Nanobody mutations against a Streptococcus pneumoniae type I restriction enzyme

This site on the Streptococcus pneumoniae type I restriction enzyme posed a mixed chemical problem: a binder had to cover leucines and phenylalanines on helices while accommodating charged side chains and the exposed backbone of a nearby loop. All structures and binding effects here were computed, and none was checked by experiment.

Target sequence: MTPEQLKASILQRAMEGKLVPQNPNDEPASELLKRIKAEKEKLINEGKIKRDKKETEIFRGDDGKHYGKFADGSTQEIDVPYDIPDTWEWVRIKSIYWNFGQNKPEKSFRYIDTSSIDRKKNIINYKNLQYLSPEQAPSRARKLVSQNSVLFSTVRPYLKNIAVVRELKEYLIASTAFIVLDTLLNETYLKYYLLSDNFINRVNNKSTGTSYPAINDYNFNLLLIALPPLAEQQRIIEATLSLFKFFTTAPLIRDRN

Starting nanobody: QLQLVESGGGLVQPGGSLRLSCEASGFTIGLSYTGWYRQAPGKQRELVAFILISGSAIYADSVKGRFTISRDNAKNTVYLQMNSLRPEDTAIYYCAKITITRGGRGYELDAYWGKGTPVTVSS

Predicted starting complex, target first:
Amino acid sequence: MTPEQLKASILQRAMEGKLVPQNPNDEPASELLKRIKAEKEKLINEGKIKRDKKETEIFRGDDGKHYGKFADGSTQEIDVPYDIPDTWEWVRIKSIYWNFGQNKPEKSFRYIDTSSIDRKKNIINYKNLQYLSPEQAPSRARKLVSQNSVLFSTVRPYLKNIAVVRELKEYLIASTAFIVLDTLLNETYLKYYLLSDNFINRVNNKSTGTSYPAINDYNFNLLLIALPPLAEQQRIIEATLSLFKFFTTAPLIRDRN
Amino acid sequence: QLQLVESGGGLVQPGGSLRLSCEASGFTIGLSYTGWYRQAPGKQRELVAFILISGSAIYADSVKGRFTISRDNAKNTVYLQMNSLRPEDTAIYYCAKITITRGGRGYELDAYWGKGTPVTVSS
């Protein structure tokens, strides 16, 4: 097993709720969803985001199965990717995020495109960002980002050009190749969920094109995310990153005898 | 005081079986990440098997299907059942506990190791 295969196995178990124990004192995931919905309504009322008329929810029937409503008014059973703890929720990914849309740059800006992502570390390489005037802006330079926005590249999703905006220096604009996810989730948890092989395989299955596959926003928004209580998200990521470090550096870790 | 005491190693013929035990004291194995590493002469320690707090197990490809990690929370003990042993499984086998400690602003990771139990697979 390569170190990368081991990390993928650890990550999958983390996303299944098998890495850290559940804490019954945590605020449940259902309460987090209510806060996200309230925040989205506030932002809609302030005119900062648009209401998504196509947004639908999933629910659990009396038979224990998951169901979703579709644009034609039909209700259909939805297969969930894997079992999760009872304190977690399966939700459509659209339910947990918003974005502030697109604007033409009005002043000089730093441009984030897919080449700006270090795919090994899943971070933005800020030192390599192009600095452009509005007149130099590519047609794709339109996506607004915030502190802690998660960026997901819709083009060649198997490349995993996924990162979090950790620093808002000057004016940042992202390529329309990204879906920008602003959220009340732990953004590191969201990044690692999106990096998981199970999720990426589901994205690839909904992508079109053979040589240059891409997923559209509609299909991306219908994909499912396993949502833990917010406090558990932090513990999951702490444990995951510590185990990644351990398995990368195990020959160098000192004895505690 | 934290202690990990391995036992069950020895000399065995190819195709044979051994069961290693790791008895823990000073911490609860069901609340910790514990597992087995091995070190052959002249090589670095490598992962063999690891058991998560949930009880879910992770195996190295070289041992998958032949080795089984398990734990007994009542005895505070982790086991490694080794079947279909091969000469390349010859090594010192170490029990390890991983501690995730919060430093001032981040995580620090320490491993606690037992003294090891030697396993020799030879005709």

Numbering runs sequentially along each chain, without an antibody scheme. Every mutation was made in the nanobody, and each mutant was built from and compared with the incumbent, the best design up to that point.

1. Y33N and I58F were made together. Tyr33 in CDR1 had hydrogen-bonded to the backbone of target Leu19 and touched Leu243, while Ile58 in CDR2 lay against target Ile10 and Arg13. The mutant ranked lower. It could not be placed reliably on the target, and neither mutation could be blamed alone.

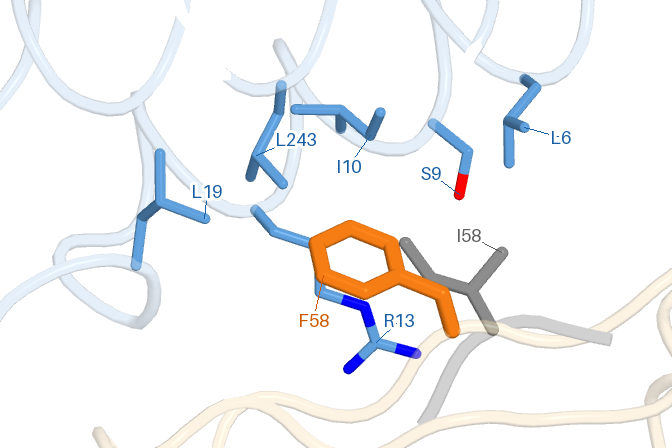
I58F near target Ile10 and Arg13, with the old side chain gray, the new one orange and target residues blue. These views use one predicted model apiece and draw its polar contacts as dashes; the description keeps to bonds found in a majority of the models.

2. F50L, L52K and Y107T changed CDR2 and CDR3. Phe50 had rested on target Leu243 and Phe247, Leu52 on target Arg13 and Leu19, and Tyr107 on target Glu238. The predicted loss was large. No dependable binding geometry emerged, but shrinking a hydrophobic contact and putting a positive charge near Arg13 were both plausible costs.

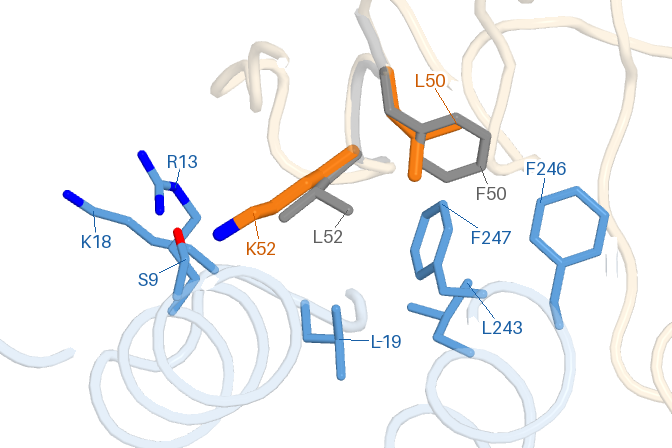
L52K and F50L overlaid on the earlier pose, with target Arg13, Leu19, Leu243 and Phe247.

3. I53F enlarged a CDR2 residue that touched target Pro21. The ranking was essentially unchanged, so the incumbent stayed. Phe53 met the same proline, while binder Tyr33 lost contact with target Leu243. The ring apparently found nothing extra to cover.

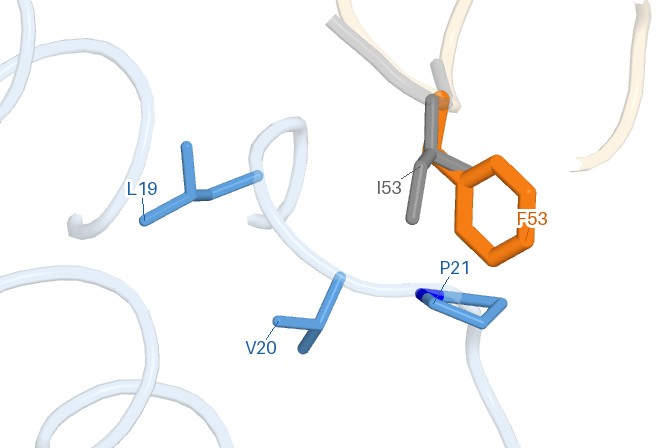
I53F beside target Leu19, Val20 and Pro21.

4. L52R, S56W and A57D all fell around target Arg13. Binder Leu52 had leaned on it, Ser56 had hydrogen-bonded to it while touching target Lys18, and Ala57 had offered it a backbone hydrogen bond. Computed binding went down. The pose was uncertain, leaving repulsion between arginines or crowding by tryptophan as possibilities only.

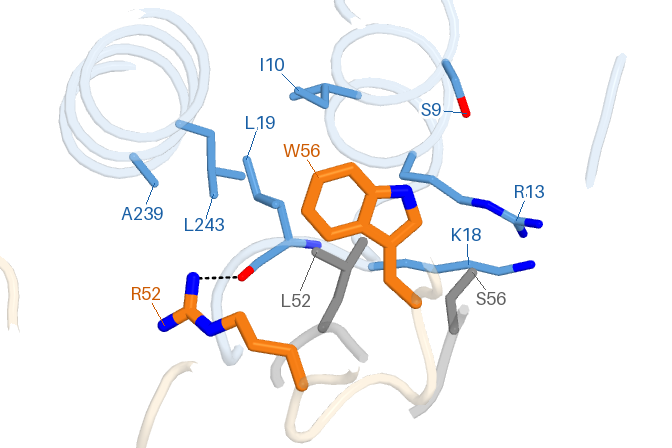
S56W and L52R with target Arg13, Lys18 and Leu19.

5. Y33M and A57D replaced the tyrosine that contacted target Leu19 and Leu243 and the alanine whose backbone bonded to target Arg13. This mutant was inferior by the score and gave no trustworthy complex. Position 33 may have needed a ring, or position 57 may have disfavored aspartate.

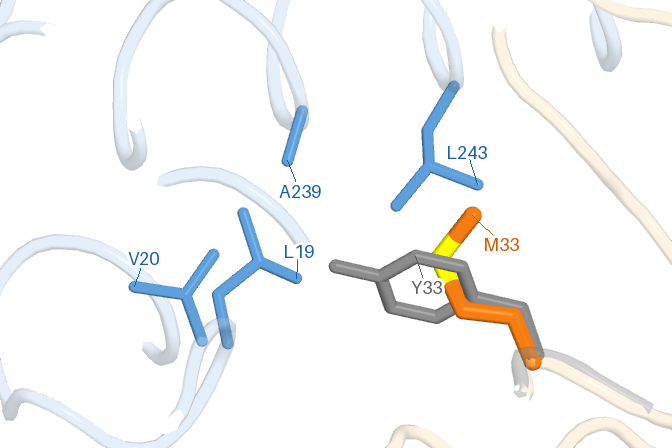
Y33M superimposed on the earlier pose, near target Leu19, Ala239 and Leu243.

6. S54R, S56I and Y107F each removed a hydroxyl. Ser54 had hydrogen-bonded to the backbone of target Lys18 and Ser56 to target Arg13, while Tyr107 touched target Glu238. The combination was expected to reduce affinity. Its contacts could not be read with confidence, though bulky replacements for the serines may have fitted poorly.

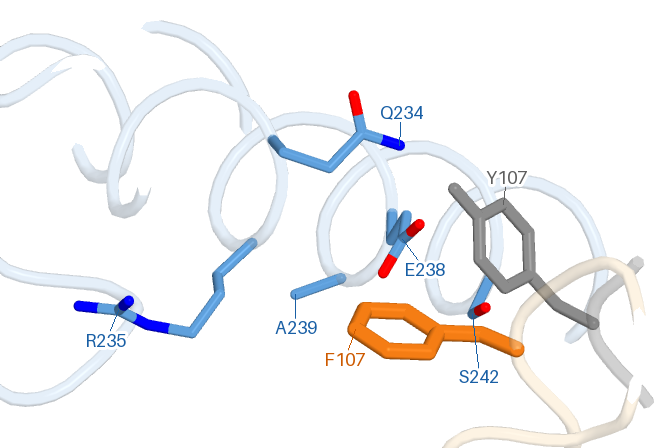
Y107F with target Arg235, Glu238 and Ser242.

7. S56E put a negative charge in place of the serine contacting target Arg13 and Lys18. It ranked lower, leaving the starting design as incumbent. No convincing pose was found. Complementary charge was evidently insufficient, perhaps because glutamate was too long for the space.

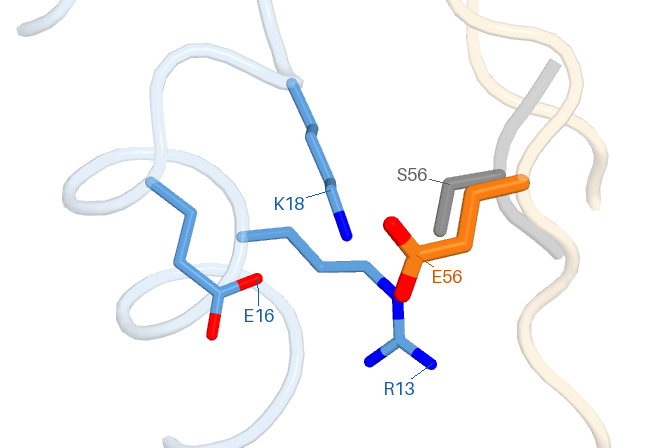
S56E laid over the earlier pose, with target Arg13, Glu16 and Lys18.

8. L52I, L109Y and Y112T came together. Leu52 had touched target Arg13 and Leu19. In CDR3, Leu109 had touched target Ser242, Phe246 and Ile253, and Tyr112 target Arg256. The result was a predicted loss. The model was too uncertain for contacts to explain it.

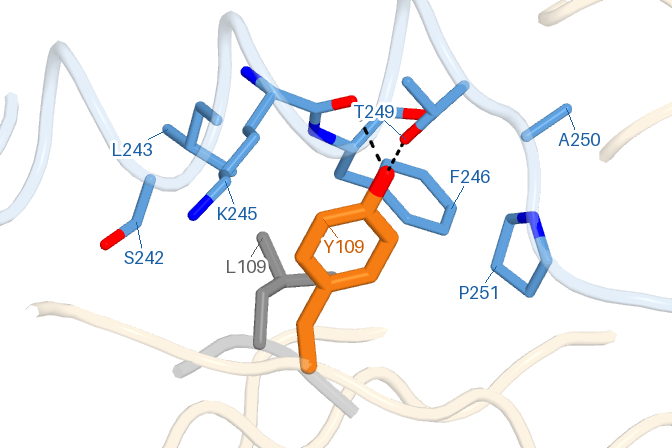
L109Y near target Ser242, Lys245 and Phe246.

9. S54T added a methyl group to the serine that hydrogen-bonded to the backbone of target Lys18. Computed binding went up, and this mutant became the incumbent. Thr54 kept that bond and also reached target Val20. The likely benefit was added nonpolar contact from a side chain that remained small and kept its hydroxyl.

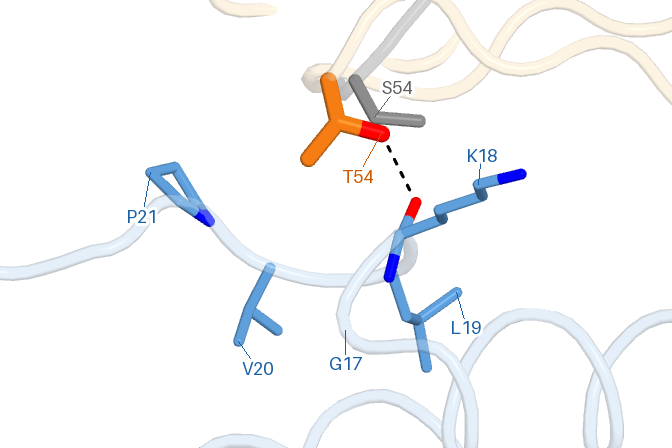
S54T beside target Lys18, Leu19 and Val20.

10. T54W put an indole where threonine had bonded to the backbone of target Lys18 and touched Val20. The mutant ranked far lower, so Thr54 was retained. No reliable placement was obtained. Tryptophan probably sacrificed the hydrogen bond and was too large to sit so close to the loop.

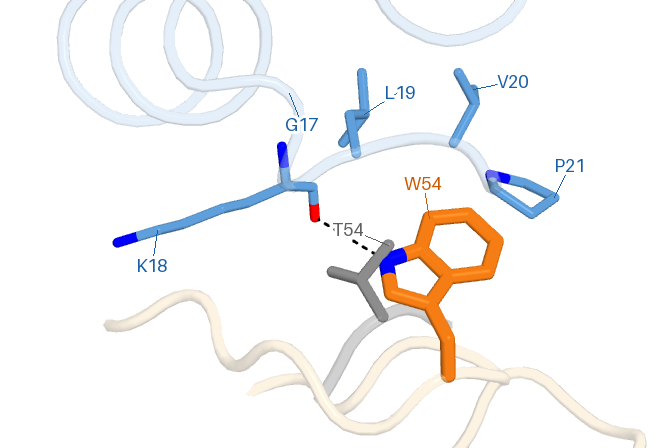
T54W alongside target Gly17 through Pro21.

11. L52F and Y107F introduced two phenylalanines. Leu52 had contacted target Arg13 and Leu19, and in the incumbent Tyr107 both touched and hydrogen-bonded to target Glu238. The pair brought a predicted gain and was carried forward. Phe52 kept its neighbors and added target Leu243, while Phe107 stayed against Glu238 without the bond. Binder Tyr37 and Leu47 gained contact with target Phe247, as did Phe50 with target Phe246. Binder Ile58 lost target Ser9 and Ile10, and Asp110 lost its salt bridge to target Arg254. Better hydrophobic coverage may have outweighed these losses, although neither mutation was tested alone.

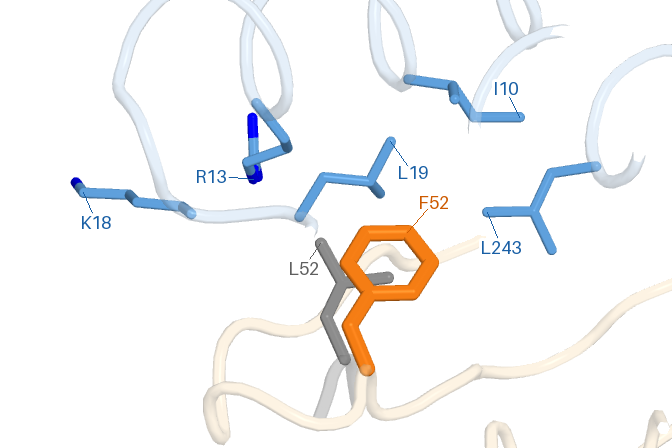
L52F among target Ile10, Arg13, Leu19 and Leu243.

12. S56D, A57T and L109S were combined. Ser56 and the backbone of Ala57 had hydrogen-bonded to target Arg13, and Leu109 had lain against target Ser242, Phe246 and Ile253. The mutant was superior by the score and took over as incumbent. Asp56 formed a salt bridge with Arg13, Thr57 preserved the backbone bond, and Ser109 touched only Ser242. Elsewhere, binder Ile100 reached target Glu238 and Leu47 left target Phe247. Aspartate may have positioned its charge better than the longer glutamate had, but the accompanying mutations and different background left that unproven.

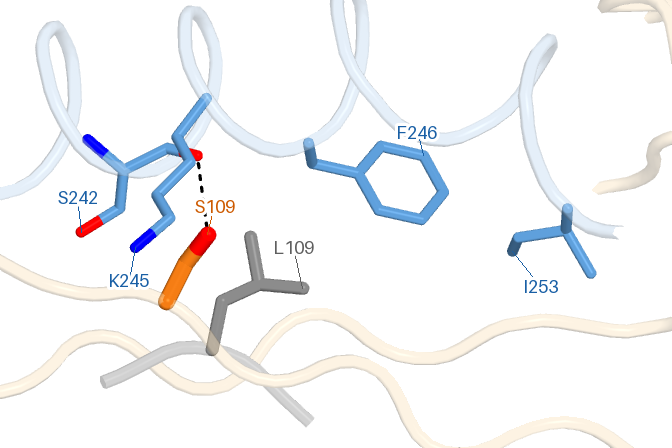
L109S with target Ser242, Lys245, Phe246 and Ile253.

13. S109G removed the small side chain resting on target Ser242. Computed binding stayed about level, and Ser109 was kept. Glycine only grazed Ser242, suggesting that the serine's contact had contributed little.

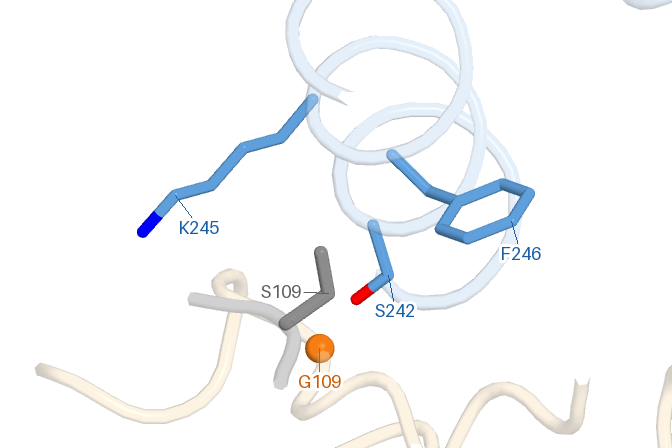
S109G near target Ser242, Lys245 and Phe246.

14. Y33F, I53R and I98L altered all three CDRs. Tyr33 had bonded to the backbone of target Leu19 and touched Leu243, Ile53 had met target Pro21, and Ile98 had covered target Leu243 and Phe246. The set was expected to enhance affinity and was adopted. Phe33 contacted target Ala239 and Leu243, and Leu98 added target Ser242. Arg53 stayed on Pro21 and used its own backbone to hydrogen-bond to that of Leu19. Binder Phe50 also gained target Leu243, and Phe52 gained target Ile10. The new backbone bond may have compensated for the lost tyrosine bond as packing improved, but the credit could not be divided.

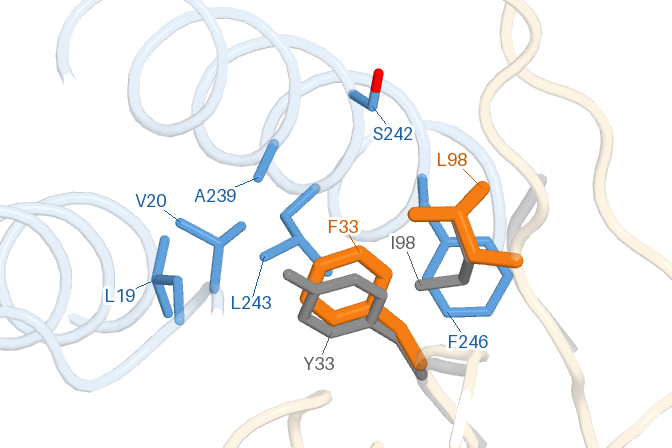
Y33F and I98L with target Leu19, Ala239, Ser242, Leu243 and Phe246.

The best design was mutant 14, which ranked far higher than the start and had a confidently predicted interface. It carried Y33F, L52F, I53R, S54T, S56D, A57T, I98L, Y107F and L109S.

Final nanobody: QLQLVESGGGLVQPGGSLRLSCEASGFTIGLSFTGWYRQAPGKQRELVAFIFRTGDTIYADSVKGRFTISRDNAKNTVYLQMNSLRPEDTAIYYCAKLTITRGGRGFESDAYWGKGTPVTVSS

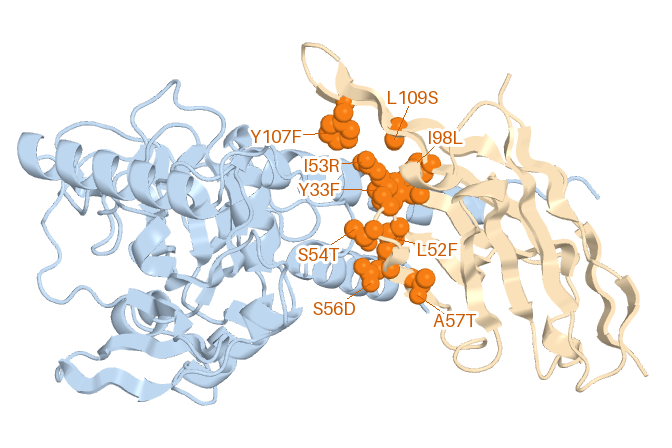
The final complex, with the target pale blue, the binder pale orange and side chains that differ from the start as orange spheres.

Overall, the predictions favored a broad hydrophobic face over target Leu243, Phe246 and Phe247, built from binder Phe33, Phe50, Phe52 and Leu98 with framework Tyr37 and Trp113. Along the target loop from Lys18 to Pro21, they favored a small hydroxyl-bearing residue at binder position 54, with threonine the best tried, next to a backbone hydrogen bond from position 53.

Charged contacts completed the interface. Target Arg13 was held by the backbone of binder residue 57, and a short polar residue suited position 56, although the Asp56 salt bridge was absent from the final model. Target Glu238 paired with binder Arg102 and lay against Ile100 and Phe107, while position 109 needed little side chain.

The clearest things to avoid were tryptophan at 54 and glutamate at 56, each tested alone. Positive charge at 52, aspartate at 57 and loss of the ring at 33 or 50 also accompanied predicted losses, but only in combinations, so those warnings were less certain.